Designing a Minibinder for Phosphinothricin Acetyltransferase

The binder covers an exposed strand of phosphinothricin acetyltransferase, the loop that follows it, and a neighboring loop rich in proline, alanine and glycine. This surface of the Pseudomonadota enzyme offers backbone hydrogen-bonding groups, hydrophobic side chains and a few charges.

Target sequence: MTNESAFIELRRATPADRDLLAQAGRACFVETFGHLYRPEDLAAFLGTAHAPEAWQRTLADPALATWIAVGAAGCVAGYAVAGPCKLPAAGREPLAGELRQLYLRAGYQRRGLGTRLLETALAWLEAAGHEPLYIGVWSENFGAQRLYARYGFQPVGEYLFPVGQHRDREFILKRQPVYQQ

Starting binder: MEKAELLRAYTKRDNGRRWLIAEFKVDDGIMEIRILPGDDPDDARRVLEFAAEFAGVEDVEDFEIKEEE

Structure prediction before any mutation:
Amino acid sequence: MTNESAFIELRRATPADRDLLAQAGRACFVETFGHLYRPEDLAAFLGTAHAPEAWQRTLADPALATWIAVGAAGCVAGYAVAGPCKLPAAGREPLAGELRQLYLRAGYQRRGLGTRLLETALAWLEAAGHEPLYIGVWSENFGAQRLYARYGFQPVGEYLFPVGQHRDREFILKRQPVYQQ
Amino acid sequence: MEKAELLRAYTKRDNGRRWLIAEFKVDDGIMEIRILPGDDPDDARRVLEFAAEFAGVEDVEDFEIKEEE
């Protein structure tokens, strides 16, 4: 395989991918948010949120699906996680679904990979019978917000939570019918 | 291990849209959740219950949701 930089395999993750995802999840978090936190706060968060044990539980949960995008030499270029909605959504919506995570490594952005992961996750959520669909997105992630808007997601809420001396704002997006008058 | 605690719940109109706003005490301070519950009065109660579940708080069915202004 001579054109390794152009080839990215998108596949469903299995429990065997636990350590790859723990490493990728930590790397994606640091690349996206690392400049916002003190080193000690970042280290504490990474020690739990993307620990191998947390990924093991996610990969073992039959209600969840995880996809990885694998580039040259087995490097994880990005990943997505989808399943039942856990956001504080307005709802009598027992079947609500959520794109829980979608992240790309910095070197793999602006190549259409985010769109491929998003479409794969949304198709899975629909096939699994989830409706409506939700996404939580960091308020400063303007690129992801524009992408999600193209797929019909619109803001329905937000939450702020403290992390050390910093407060993160997350927007809660819901996919409404494409045509509404 | 600190338990999260619901501190306030109220509705507020902003630019013609009604918001439910809930504040929870959490380990690192105050978590604030703001949701557009729609116009049905029961939606605000339901949204508060889901916001509480998200924050890890039980037993909010009797918590008064106040209307601000």

All structures and effects on binding here are computational estimates, untested by experiment. At the start, the binder's third strand pairs with the target strand from V156 to L160, while its first helix lies against the target loop around P88. Every change is made in the binder, and each variant is compared with the current lead, initially the starting design.

1. Problem: What follows from changing E to M at position 32, R to E at 34, A to Y at 51 and F to Y at 54? Solution: The combination is predicted to destabilize the complex severely. In the lead, binder E32 and R34 pair with the backbone of target L160 and E158, while helix residues A51 and F54 lie by target P88. The variant cannot be placed reliably. Like-charge repulsion with E158 or crowding near P88 is plausible, but neither is isolated.

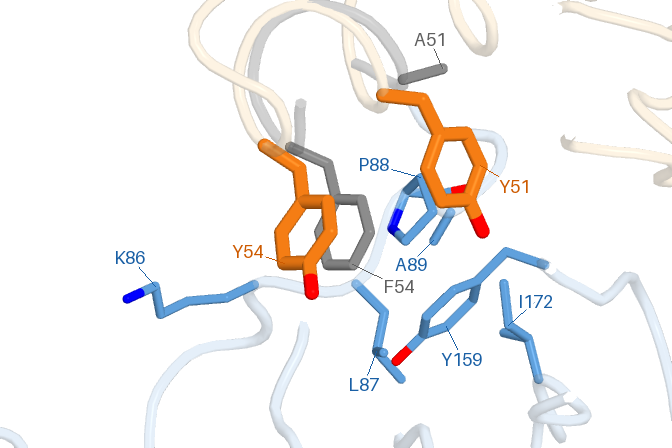
F to Y at 54 and A to Y at 51, overlaid on the earlier pose near target L87, P88 and Y159, with old side chains gray, new ones orange and target residues blue. Throughout, dashed lines are the polar contacts of just the one model drawn; the description keeps to bonds found in a majority of the models.

2. Problem: How does D to G at loop position 28 fare? Solution: Essentially no change in affinity is expected, and the lead stays. The aspartate rests on target P162 and hydrogen-bonds to the backbone of G164, whereas glycine only brushes them. These contacts seem to contribute little on balance.

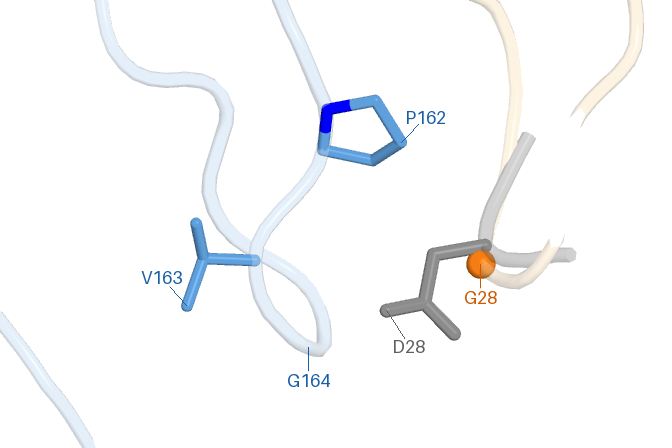
D to G at 28, beside target P162, V163 and G164.

3. Problem: What about I to V at position 30, E to Q at 32, L to V at 36 and F to L at 54? Solution: This set is computed to be unfavorable, and no dependable pose emerges. Three side chains shrink, including binder L36, which lies on target V156, and F54, which covers target L87, P88 and Y159. Lost hydrophobic coverage could be responsible, though the four changes cannot be separated.

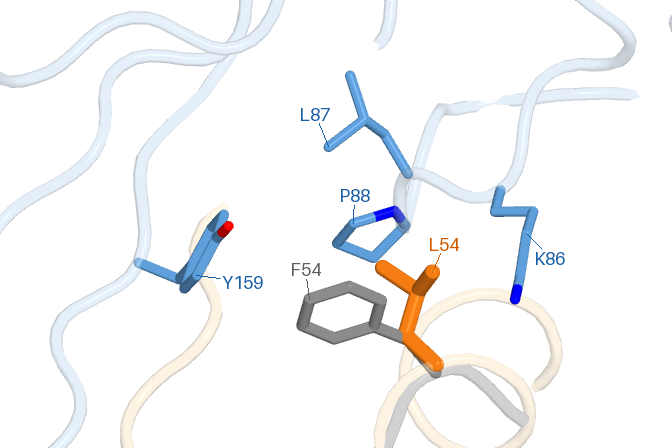
F to L at 54, overlaid on the earlier pose near target L87, P88 and Y159.

4. Problem: Consider D to N at position 28, L to F at 36, R to Y at 46 and F to M at 54; what happens? Solution: Together they are expected to reduce affinity. Replacing binder R46 removes a positive charge near target R92, which sounds useful, but the variant also alters the side chains lying on target P162, V156 and P88. Its placement is too uncertain to show which matters.

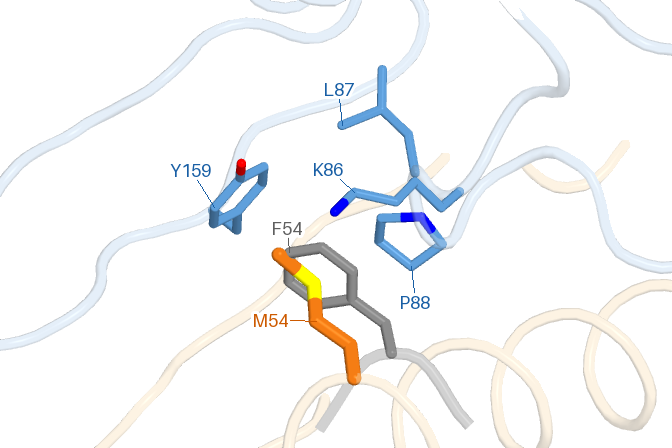
F to M at 54, with target L87, P88 and Y159.

5. Problem: What does M to V at position 31, in the third strand, do? Solution: It is expected to hurt binding badly. The flexible methionine reaches target F161, and a short, branched valine may fit this spot poorly. With no trustworthy pose for the variant, that remains a guess.

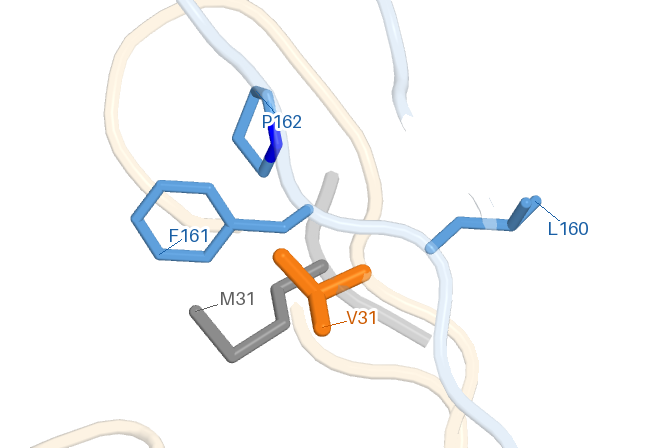
M to V at 31, near target L160, F161 and P162.

6. Problem: How does the complex respond to F to S at helix position 50? Solution: The change is predicted to stabilize it greatly, and the variant becomes the current lead. Phenylalanine presses against target G91, while serine lightly touches L87, P88, A89 and G91. A small side chain probably lets the helix settle along a loop that has little room for the ring.

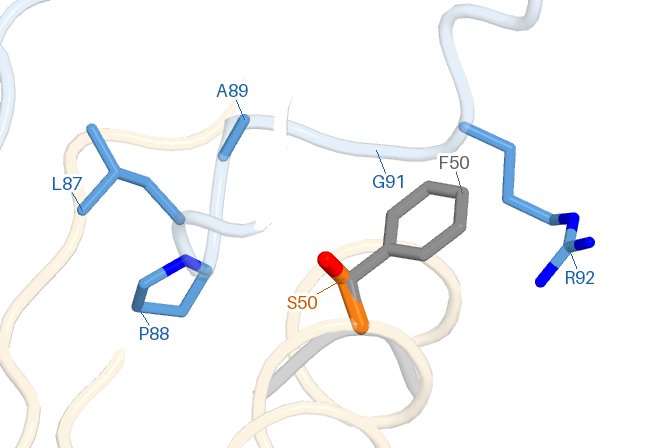
F to S at 50, against the target loop from L87 to R92.

7. Problem: What is the effect of G to N at loop position 29? Solution: A loss of affinity is predicted. Neither residue touches the target consistently, but neighboring binder D28 loses its packing on target P162. Glycine may allow a loop shape that asparagine disturbs.

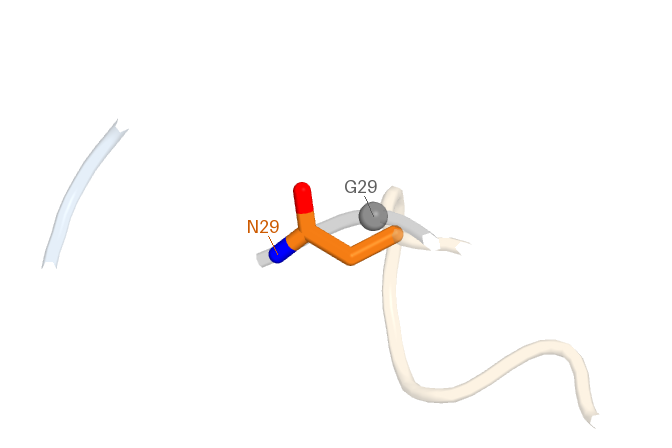
G to N at 29, with no target residue close enough to be drawn.

8. Problem: What comes of I to P at position 30, early in the third strand? Solution: Proline is computed to be unfavorable. Both residues merely graze target R167, so the contacts offer no explanation. Proline's restricted backbone and missing amide hydrogen may suit the strand poorly.

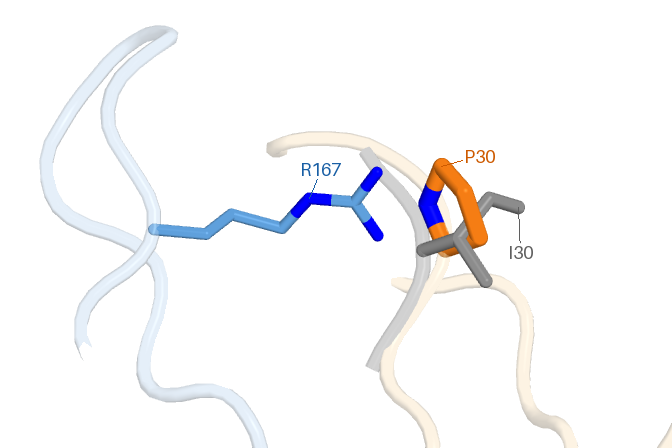
I to P at 30, near target R167.

9. Problem: How do E to A at position 32, V to A at 47, S to A at 50 and F to Y at 54 perform together? Solution: They are predicted to destabilize the complex. Binder A32 keeps the backbone bond to target L160, which needs no particular side chain. Binder A47 loosens contact with target A90, binder A50 packs on target P88, and binder Y54 adds a hydrogen bond to target Y159. The new contacts apparently do not cover the cost, whose source is unresolved.

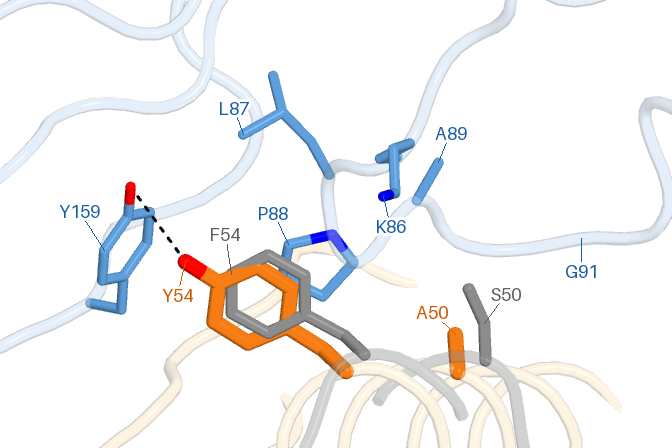
F to Y at 54 and S to A at 50, by target L87, P88, A89 and Y159.

10. Problem: What results from I to V at position 33, in the third strand? Solution: The change is computed to be neutral and is not kept. Valine sits on target P88 and Y159 just as isoleucine does. Both are branched, hydrophobic and well suited to strands, and the extra carbon appears dispensable.

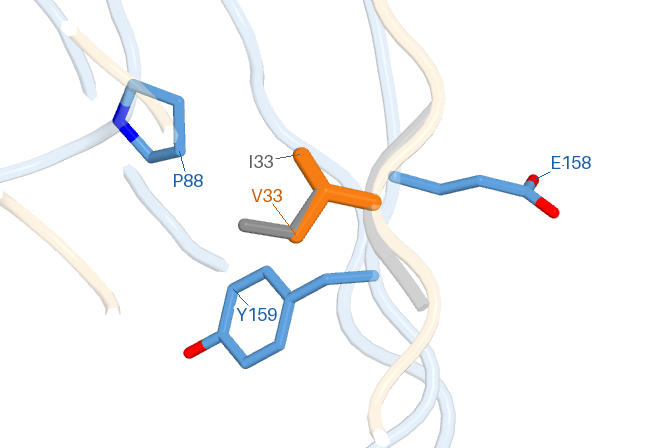
I to V at 33, facing target P88 and Y159.

11. Problem: What happens with M to L at position 31, I to F at 33, V to R at 47 and E to D at 53? Solution: Affinity is expected to fall sharply. Binder L31 gains packing on target F161, F33 keeps contact with target P88 and Y159, and D53 stays away from the target. Binder R47 trades packing on target A90 for A89 and G91, hydrogen-bonding to the A89 backbone. Binder E32 also gains a salt bridge to target R167. Bulk at 33 or 47 may strain the fit despite these additions, but no single cause is established.

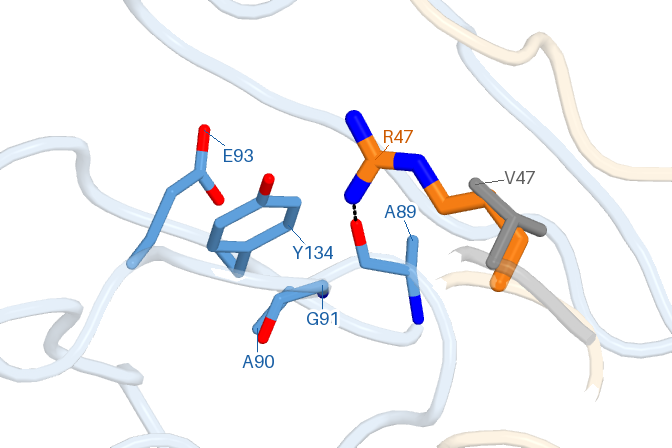
V to R at 47, beside target A89, A90 and G91.

12. Problem: What difference does D to E at position 28 make? Solution: Predicted affinity is about the same, so aspartate stays. The longer glutamate reaches target F161 as well as P162, and binder E32 picks up packing on target L160. As with glycine, altering the contacts at this position has little apparent consequence.

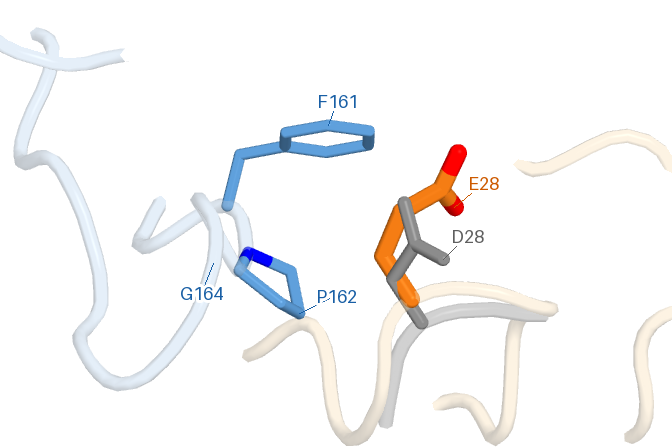
D to E at 28, with target F161, P162 and G164.

13. Problem: How does F to Y at position 54 fare alone? Solution: It is expected to hurt binding. Tyrosine preserves the packing on target L87, P88 and Y159 and adds a hydrogen bond to Y159. That bond may not repay the cost of moving a hydroxyl from water into a hydrophobic patch. The same change could account for some of the losses in variants 1 and 9.

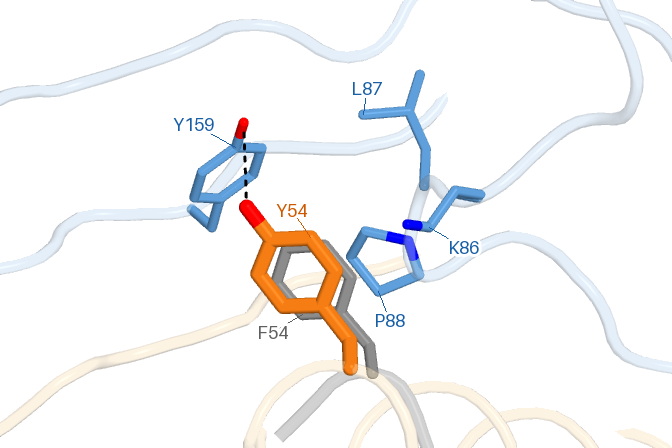
F to Y at 54, among target L87, P88 and Y159.

14. Problem: What follows from M to G at position 31, I to V at 33, D to E at 43 and V to A at 47? Solution: The set is expected to enhance affinity, and all four changes enter the current lead. Binder G31 only skims the target, V33 keeps target P88 but exchanges Y159 for F161, and A47 packs on target A90, which E43 now brushes. Binder V26, F54 and A55 all gain contact with target F161. Removing methionine may make room for that ring, although no change can be credited individually.

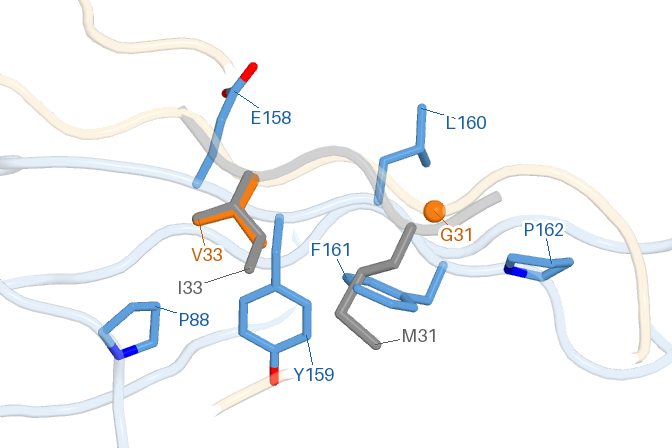
I to V at 33 and M to G at 31, near target P88, Y159 and F161.

15. Problem: What about M to P at position 1, R to H at 34, I to W at 35 and E to I at 43? Solution: This variant is computed to be strongly unfavorable. Binder H34 replaces a salt bridge to target E158 with a hydrogen bond. Where binder I35 spans target P88, A89 and A90, tryptophan packs only on A90. Binder I43 drops a light touch on A90, and position 1 has no steady contact either way. Weaker charge pairing and an oversized ring are both plausible causes.

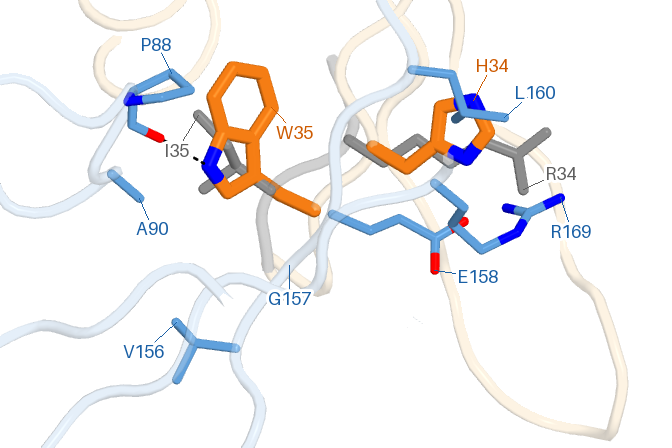
I to W at 35 and R to H at 34, with target P88, A90 and E158.

16. Problem: What does G to N at position 29 do in the present lead? Solution: It is again predicted to destabilize the complex. This time asparagine packs on target P162, which glycine only grazes, and binder F24 gains contact with target F161. The contacts do not explain the loss, but two such results suggest that the loop prefers glycine's backbone freedom.

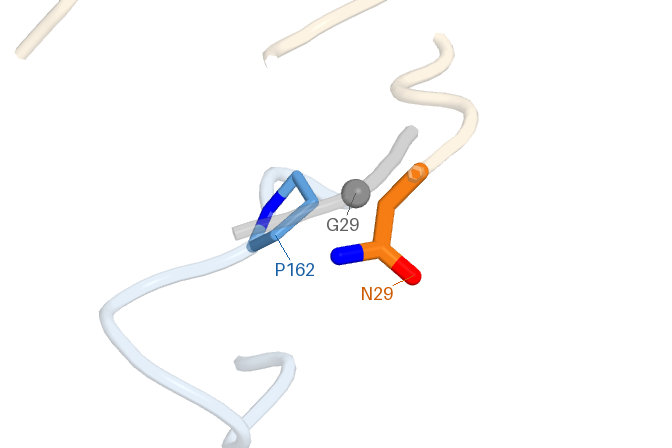
G to N at 29, beside target P162.

17. Problem: What is the effect of P to V at position 37, just past the third strand? Solution: Valine is expected to help binding, and this variant becomes the current lead. Both residues touch target A90 only faintly. Elsewhere, binder F24, E43 and R46 gain packing on target F161, A90 and R92 respectively, while several contacts disappear, including binder R34's salt bridge to target E158. Releasing proline's constraint may let the helix seat better. That salt bridge is evidently not essential in the model.

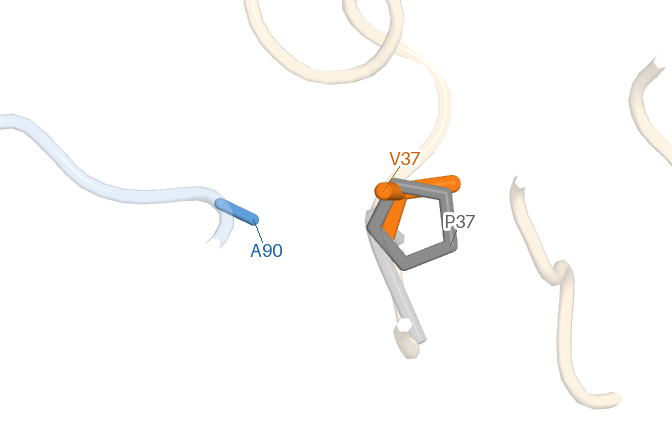
P to V at 37, near target A90.

18. Problem: How does I to L at position 35, in the third strand, compare? Solution: No appreciable change in stability is predicted, and isoleucine stays. Leucine holds target P88 and A89 but loses A90. A medium-sized aliphatic side chain seems sufficient here, with either branching.

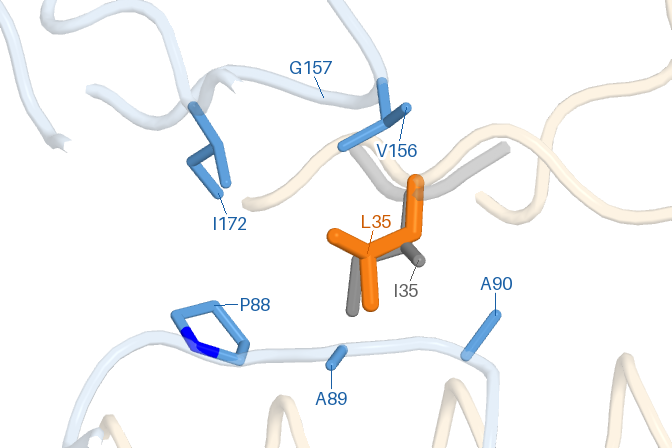
I to L at 35, with target P88, A89 and A90.

The best design overall is variant 17, carrying S50, G31, V33, E43, A47 and V37. Its interface is modeled with confidence, and it is predicted to bind far better than the starting design.

Final binder: MEKAELLRAYTKRDNGRRWLIAEFKVDDGIGEVRILVGDDPDEARRALESAAEFAGVEDVEDFEIKEEE

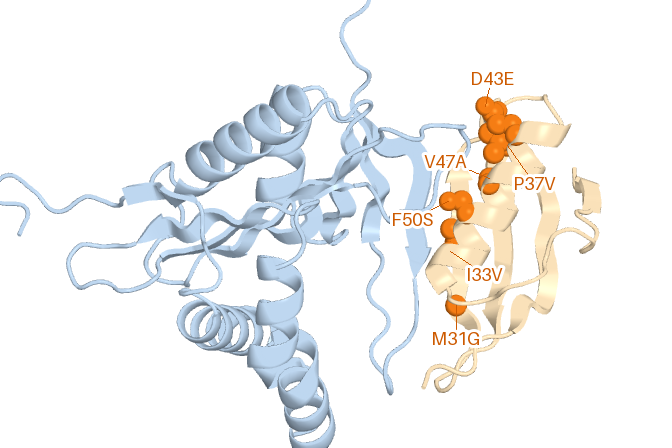
The final complex, with the target pale blue, the binder pale orange and the side chains that differ from the start as orange spheres.

The predictions favor a binder that extends the target's sheet, with backbone hydrogen bonds from binder positions 32, 34 and 36 to target L160, E158 and V156. Hydrophobic side chains support this pairing: valine or isoleucine at 33 and isoleucine or leucine at 35 rest on target P88, while binder W19 and L36 cover target V156. Target F161 is surrounded by binder F24, V26, V33, F54 and A55. At 54, which also covers target L87, P88 and Y159, phenylalanine is preferred to tyrosine.

Along the target loop from P88 to G91, the models favor small helix side chains, above all serine at 50, which finally hydrogen-bonds to the backbone of target A89. Alanine at 47 and glycine at 31 fit too, though their separate contributions are unknown. Glycine at 29 and valine at 37 are favored, probably for backbone reasons, while position 28 is tolerant.

The predictions argue against phenylalanine at 50, asparagine at 29, proline at 30 and, at least in the starting design, valine at 31. Large residues at 33, 35 and 47 are suspect, though tested only in combinations. On this surface, added contacts and hydrogen bonds alone are a poor guide to predicted affinity.